# Fitting a nanobody to a VapC toxin

How does a binder grip a surface that is both oily and charged? This site, on a VapC family toxin from a Moraxella type II toxin-antitoxin system, is mostly helical, with hydrophobic side chains lying beside acidic, basic and amide groups. A partner has to cover the former without stranding the latter away from water.

Target sequence: MTKLLIDTDVMIKLTRGNNQAIQLLNTYQKQHQLCVSSINRYELLIGSRNKSELKDLLELLTFFNTLSLNNEIAQMAEKLIIDYNLSHNLQLADALIASTALVNDVGLLSRNKKDFQYTDKINLISYPNS

Starting nanobody: QVQLVESGGGLVQAGGSLRLSCAASGRTFSRYDSGWFRQAPGKEREFVAAIRSSDGSTYYADSVKGRFTISRDNAKNTVYLQMNSLKPEDTAVYYCAAVVAIVYDGVVGFLVAYWGQGTQVTVSS

Computed backbone of the complex, before any changes:
């Protein structure tokens, strides 16, 4: 199965019981190996408000493949920041997430295509009604 | 692996009651939370009820609160849905699911690990 990288904003909708996100990810799980980057993982973990939420989140994340940060991703992220921060305000987290998608040659599912669409060669998968 | 087989569906008059059962097999079933979902013709599958394996806490869609009760018998590896005060709008195929539930402020998100085959419930006027 092809890998699909799930951005933090989609994962947040899932954890908040959003029906569209639940339906979408449960459908894509049949077609793809669902992945998160190290950065997506960190953003979700920081967002946990108590130990019960953290426990549930950690169990949920065992069903996603973590595409771990490495030297190649870090180097790509620096290149993207050089290319796009001044022109498009590309932020550090988005640069690392986009670089994870590019280095691993996987599609990125995000609710906010405008944060990524200017990035050369990125394969953005549209979130319905976004 | 987990396998789920629903039973107990059928035809019932409005105002009636029906109890669905979901027989689960597989060594990892105890790891998962359990859920019931339903799908009416031409509509998307929707959440009905969930029960946490860890503490037995239950969660319900607003449309069924007070009428439906989910329960789980770990000794029998069986999940139940007691449906009371049935309405024609409850007509659907009902699916048992093994899920990973995440509960933030009483709101349930979930990823489904395994689905059952479904059982038809038809509520006549």
């Amino acid at each position: 199965m092809t890998k699909l990288l799930i951005d933090t904003d989609v994962m947040i909708k899932l954890t908040r019981g959003n029906n569209q996100a639940i339906q979408l990810l449960n459908t894509y799980q049949k077609q793809h190996q669902l992945c998160v980057s190290s950065i997506n993982r960190y953003e979700l973990l920081i967002g946990s408000r108590n130990k019960s939420e953290l426990k549930d989140l950690l169990e949920l994340l065992t069903f996603f493949n973590t595409l771990s940060l490495n030297n190649e991703i870090a180097q790509m992220a620096e290149k993207l920041i050089i290319d796009y921060n001044l022109s498009h305000n590309l932020q550090l987290a988005d640069a690392l997430i986009a670089s994870t998608a590019l280095v691993n040659d996987v599609g990125l599912l995000s609710r906010n295509k405008k944060d990524f669409q200017y990035t050369d060669k990125i394969n953005l998968i549209s979130y319905p009604n976004s | 692996q987990v396998q789920l087989v629903e039973s107990g569906g059928g035809l019932v008059q409005a105002g009636g009651s029906l109890r669905l059962s979901c027989a689960a097999s597989g060594r990892t079933f105890s790891r998962y939370d359990s859920g019931w979902f339903r799908q009416a013709p031409g509509k998307e599958r929707e959440f009905v009820a969930a029960i946490r394996s860890s503490d037995g806490s239950t969660y319900y869609a607003d449309s069924v609160k007070g009428r439906f009760t989910i329960s789980r018998d770990n000794a029998k590896n069986t999940v139940y849905l007691q449906m009371n005060s049935l309405k024609p709008e409850d007509t659907a195929v009902y699916y048992c699911a093994a899920v990973v539930a995440i509960v933030y402020d009483g709101v349930v998100g979930f990823l489904v690990a395994y689905w059952g085959q479904g059982t038809q419930v038809t509520v006549s006027s």

Every structure and binding outcome here is computed, and none is measured. Numbering runs sequentially along each chain, with no antibody scheme.

Each step makes substitutions in the nanobody and compares the result with the parent sequence, the best design so far.

## Step 1: I102L/D105G

What does I102L/D105G do to affinity?

Prediction: It lowers it sharply.

In the parent's CDR3, Ile102 rests against target Thr15, Asp56, Leu57 and Leu60. Binder Asp105 forms a salt bridge with target Arg49, though it also lies near the like-charged Glu53. The variant has no reliable pose, and either substitution could be responsible.

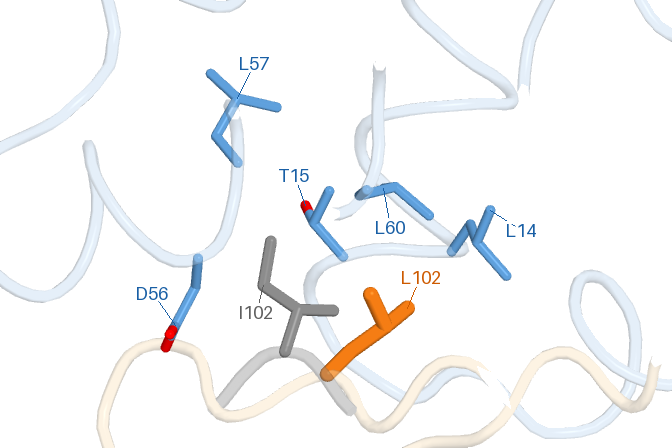
I102L beside target Leu14, Thr15, Asp56, Leu57 and Leu60, with the old side chain gray, the new one orange and the target blue. Each close-up shows one of several predicted models, with close polar atoms joined by dashes; a bond that most other predictions lack is treated as absent in the text.

## Step 2: V103N

In which direction does V103N push binding?

Prediction: Steeply downward.

Valine and asparagine make the same backbone hydrogen bond from CDR3 to target Asp56. Elsewhere, binder Arg31 and Val100 lose target Glu59, and binder Leu111 trades target Leu60 for Leu25. Asparagine may unsettle the loop, but its own contacts don't explain the drop.

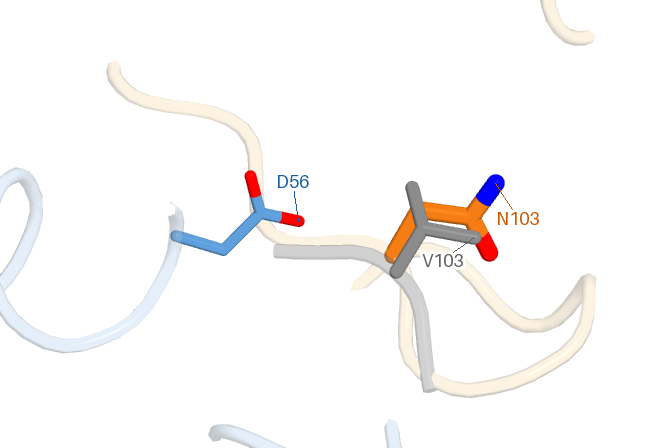
V103N beside target Asp56.

## Step 3: F110D

Is F110D likely to harm binding?

Prediction: Yes, and badly.

Phe110 in CDR3 lies on target Ile22 and hydrogen-bonds to Asn26 through its backbone. With aspartate, no dependable pose emerges, probably because a small charged group is a poor cover for isoleucine.

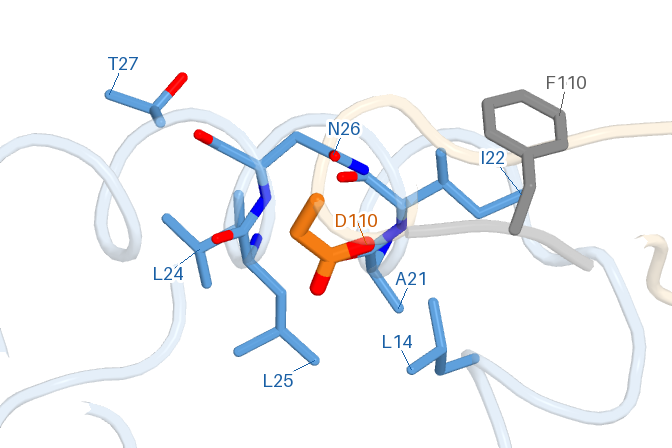
F110D overlaid on the parent's pose, near target Leu14, Ile22, Leu25 and Asn26.

## Step 4: V100N/Y104K

Does V100N/Y104K outperform the parent sequence?

Prediction: No, it falls far short.

In CDR3, Val100 touches target Glu59, Leu60 and Phe63, while Tyr104 lies against target Thr15, Arg16 and Glu53. The variant cannot be placed with confidence. Both changes remove nonpolar surface, a plausible cost that can't be divided between them.

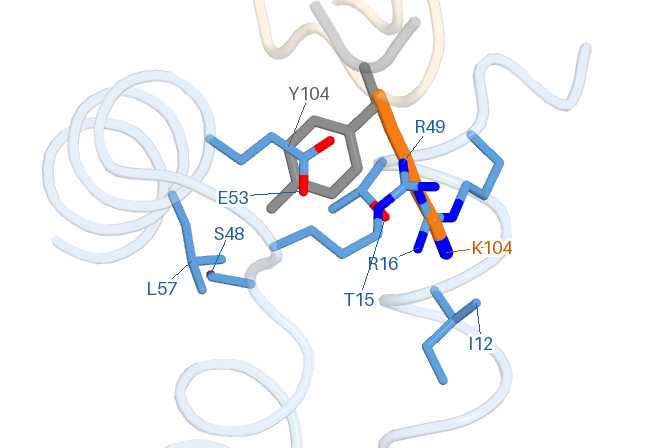
Y104K overlaid on the parent's pose, near target Thr15, Arg16, Arg49 and Glu53.

## Step 5: F110Y/L111Q

Does F110Y/L111Q hold onto the target as well as before?

Prediction: No, much less well.

Binder Leu111, next to Phe110, nestles among target Gln29, Leu60, Phe63 and Phe64. Glutamine would bring an amide into this largely oily patch, and tyrosine adds a hydroxyl next door. Either might explain the lack of a settled pose.

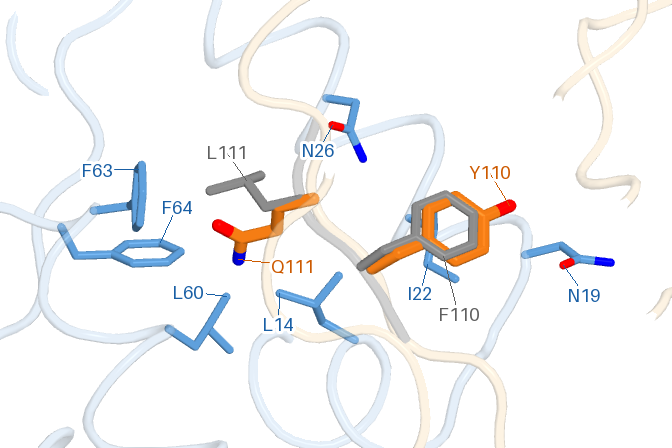
F110Y/L111Q overlaid on the parent's pose, near target Ile22, Leu60, Phe63 and Phe64.

## Step 6: L111K

What is the verdict on L111K?

Prediction: Strongly detrimental.

Changing binder Leu111 alone is enough to leave the pose uncertain. Burying a charge against target Leu60, Phe63 and Phe64 is likely to be costly.

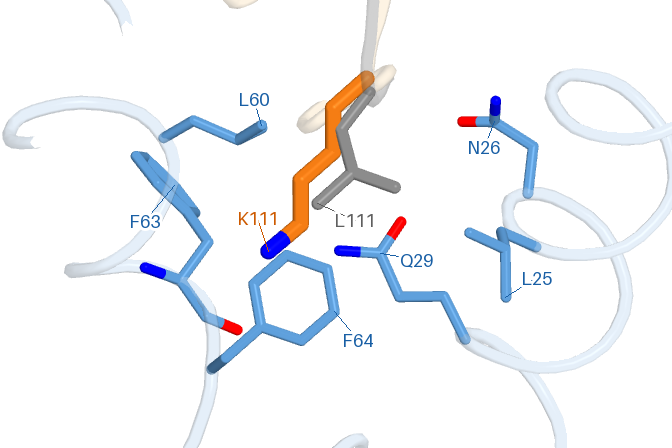
L111K overlaid on the parent's pose, near target Gln29, Leu60, Phe63 and Phe64.

## Step 7: A113K

What does A113K do to affinity?

Prediction: It raises it.

Ala113 in CDR3 only grazes target Phe63. Lysine lies against that ring and hydrogen-bonds to target Gln29, suggesting that its long carbon chain and polar tip both find suitable partners. Binder Leu111 exchanges target Gln29 for Leu25, and binder Arg31 and Val100 lose target Glu59. A113K joins the parent sequence.

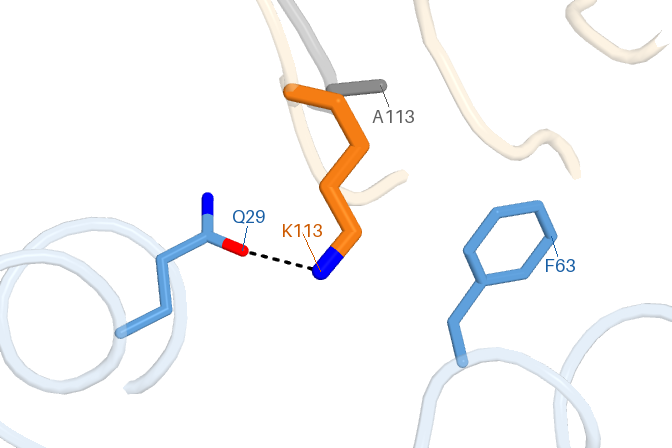
A113K beside target Gln29 and Phe63.

## Step 8: Y104G/G109D

Which way does Y104G/G109D move binding?

Prediction: Far downward.

Glycine removes the binder ring that lay against target Thr15 and Glu53. Aspartate adds bulk and charge where Gly109 of CDR3 skimmed target Leu14, Gly17 and Ile22. No convincing pose results, and both changes are suspects.

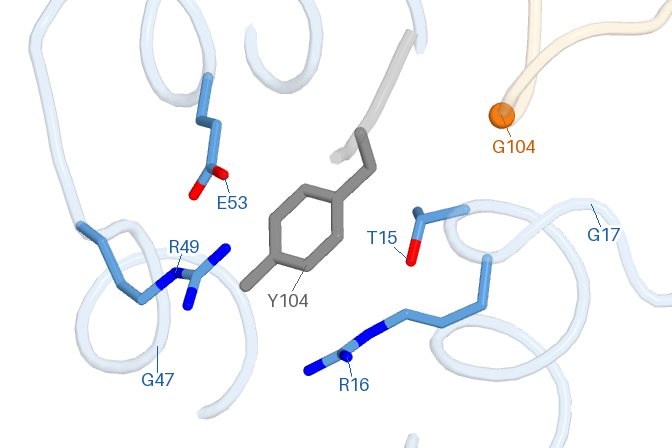
Y104G overlaid on the parent's pose, near target Thr15, Arg16 and Glu53.

## Step 9: G109S/L111H

Is G109S/L111H likely to hurt binding?

Prediction: Yes, severely.

Binder Ser109 gains a hydrogen bond to the backbone of target Thr15. His111 contacts target Leu14 and Ile22, whereas leucine sat on Leu25 and Phe64. Binder Val100 and Ile102 lose target Leu60 and Leu57, respectively. New polar contacts, including one from binder Tyr104 to the target Leu44 backbone, apparently fail to repay the disturbed packing.

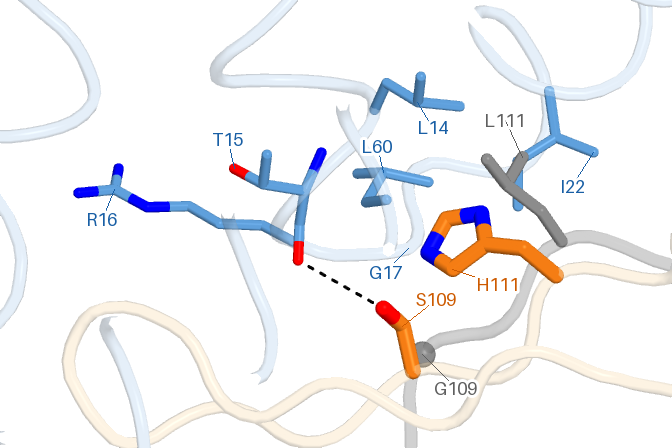
G109S/L111H with the parent overlaid on the new pose, near target Leu14, Thr15, Gly17 and Ile22.

## Step 10: V100L/L111I

Does V100L/L111I beat the parent sequence?

Prediction: No, it does far worse.

Binder Val100 sits on target Leu60 and Phe63, and binder Leu111 on target Leu25 and Phe64. Both replacements are hydrophobic, yet the pose becomes unreliable. Size or branching seems to matter at one or both positions.

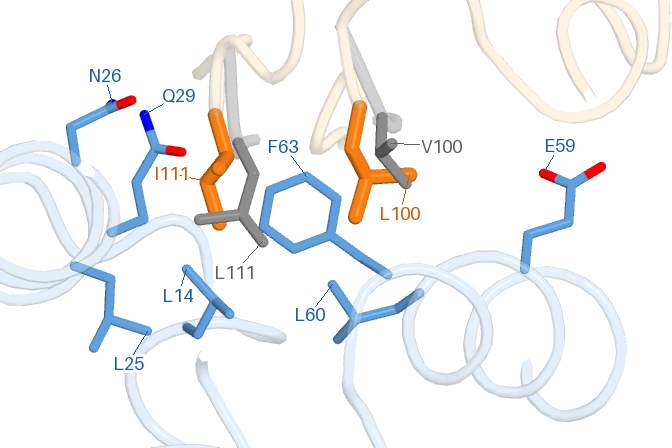
V100L/L111I near target Leu25, Glu59, Leu60 and Phe63.

## Step 11: V103I/L111Q

Does V103I/L111Q keep the parent's grip?

Prediction: No, it holds far less well.

With no trustworthy pose, neither binder residue's contacts can be followed: Val103's backbone bond to target Asp56, or Leu111's packing. Glutamine's second appearance in a large loss casts suspicion on it, though it is never tested alone.

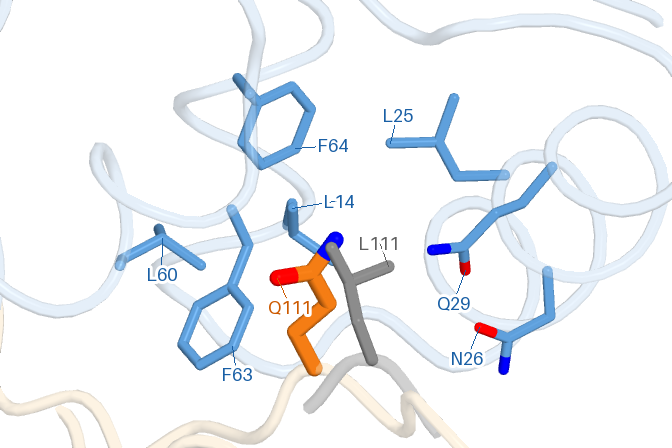
L111Q near target Leu25, Leu60, Phe63 and Phe64.

## Step 12: R31P/Y104R

What is the verdict on R31P/Y104R?

Prediction: Detrimental.

In CDR1, proline gives up Arg31's hydrogen bond to target Thr62 and its contact with Phe63, merely brushing Glu59. Binder Arg104 keeps tyrosine's packing and adds a salt bridge to target Glu53 and a hydrogen bond to the Gly47 backbone. However, it approaches the positive target residues Arg16 and Arg49. Repulsion, the CDR1 losses or both may outweigh the gains.

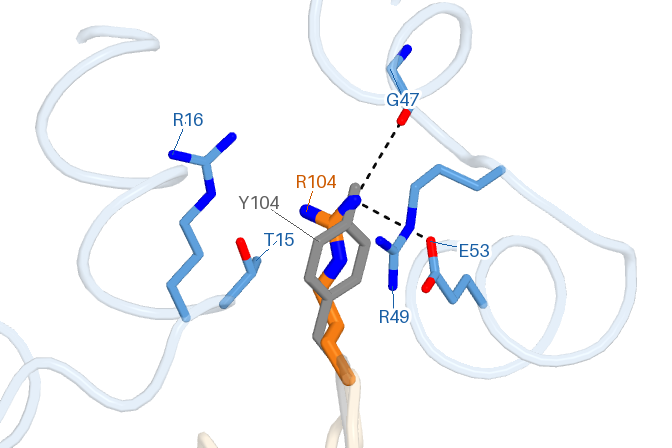
Y104R near target Thr15, Arg16, Gly47, Arg49 and Glu53.

## Step 13: R52L/L111A

What does R52L/L111A do to affinity?

Prediction: It lowers it greatly.

Leucine cannot make the salt bridge from CDR2's Arg52 to target Asp56, and alanine is probably too short to replace binder Leu111 against target Leu25 and Phe64. With both changed, no clear pose is found.

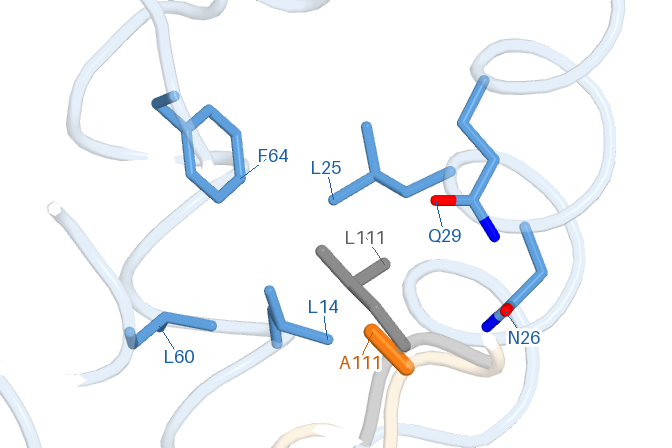
L111A overlaid on the parent's pose, near target Leu25, Leu60 and Phe64.

## Step 14: S53R/V107S

In which direction does S53R/V107S push binding?

Prediction: Upward.

Ser53 in CDR2 has no consistent target contact. Arginine forms a salt bridge with target Glu59, hydrogen-bonds to Thr62 and lies against Phe63. In CDR3, Val107 only skims target Thr15, Arg16 and Gly17, and serine makes no lasting contact.

The pose shifts: binder Ser54 reaches target Glu59 and binder Asp55 pairs with target Lys55, while binder Asp33 comes unfavorably near Glu59. Arginine is an appealing explanation, but its effect isn't isolated. Both substitutions carry forward.

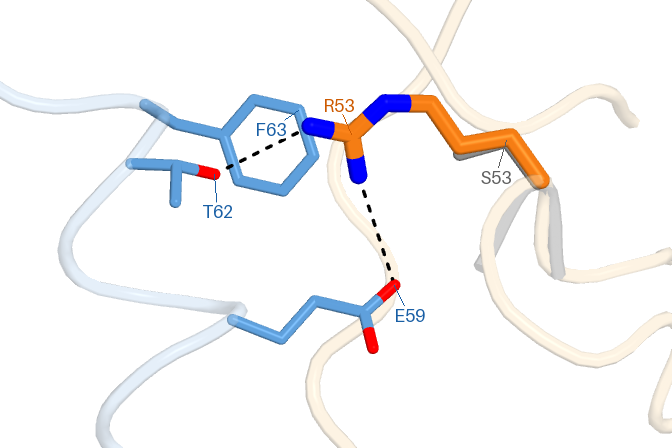
S53R with the parent overlaid on the new pose, near target Glu59, Thr62 and Phe63.

## Step 15: S54R/D105G

Is S54R/D105G likely to harm binding?

Prediction: No, it is likely beneficial.

In CDR2, Arg54 loses serine's hydrogen bond to target Glu59 and finds no regular partner. Binder Asp105 no longer has a stable contact in this parent, whereas glycine hydrogen-bonds through its backbone to target Glu53. Removing a negative charge and freeing the backbone may allow that approach.

The pose shifts again. Binder Val100 regains target Leu60 and binder Asp33 leaves target Glu59, though binder Arg53 loses target Thr62 and Phe63. Both substitutions are kept, and neither can claim sole credit. D105G also appeared in step 1's large loss, so its partner substitution or the surrounding sequence seems to matter.

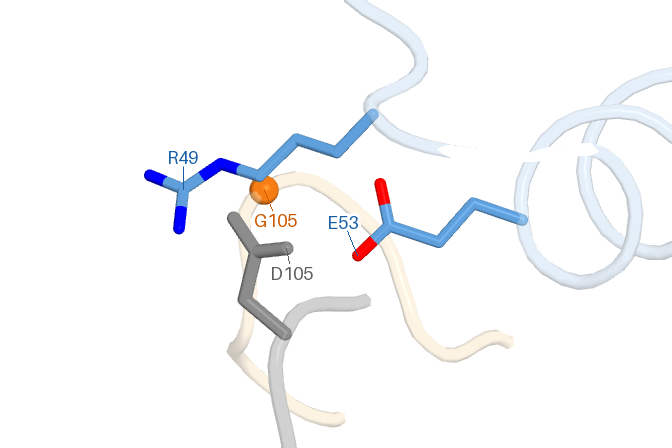
D105G with the parent overlaid on the new pose, near target Arg49 and Glu53.

## What this target wants

The best design carries S53R/S54R/D105G/V107S/A113K. It is predicted to bind far better than the start, with a confidently modelled interface.

Final nanobody: QVQLVESGGGLVQAGGSLRLSCAASGRTFSRYDSGWFRQAPGKEREFVAAIRRRDGSTYYADSVKGRFTISRDNAKNTVYLQMNSLKPEDTAVYYCAAVVAIVYGGSVGFLVKYWGQGTQVTVSS

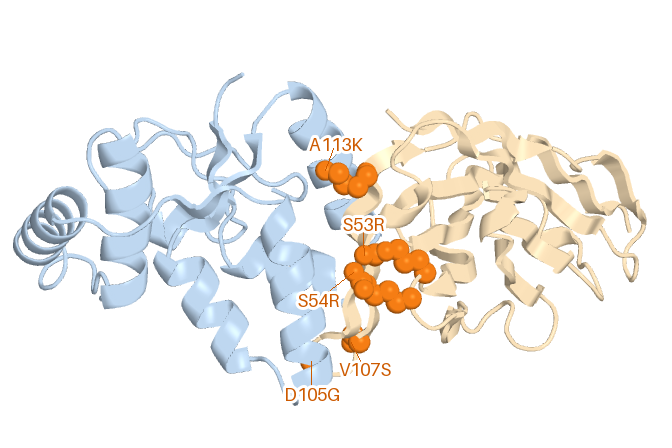
The final complex, with the target pale blue, the binder pale orange and the side chains changed from the start as orange spheres.

The predictions favor keeping the hydrophobic residues of CDR3. Binder Val100, Ile102 and Leu111 gather around target Leu60, with Leu111 also reaching Leu14, Phe63 and Phe64. Binder Phe110 covers target Ile22, and binder Tyr104 lies against target Ile12, Thr15, Leu44 and Leu57. Single substitutions support retaining Val103, Phe110 and Leu111, while the evidence for the others comes from pairs.

Around this core, the predictions favor long, positive side chains with specific partners: binder Arg52 with target Asp56, Arg53 with target Glu59, and Lys113 with target Gln29 and Phe63. Glycines at binder positions 105, 106 and 109 offer backbone hydrogen bonds to target Glu53 and Thr15.

They argue against charge at binder positions 110 and 111 and against asparagine at 103. Even conservative changes in the core deserve caution, since every variant that replaces Leu111 is predicted to bind far worse.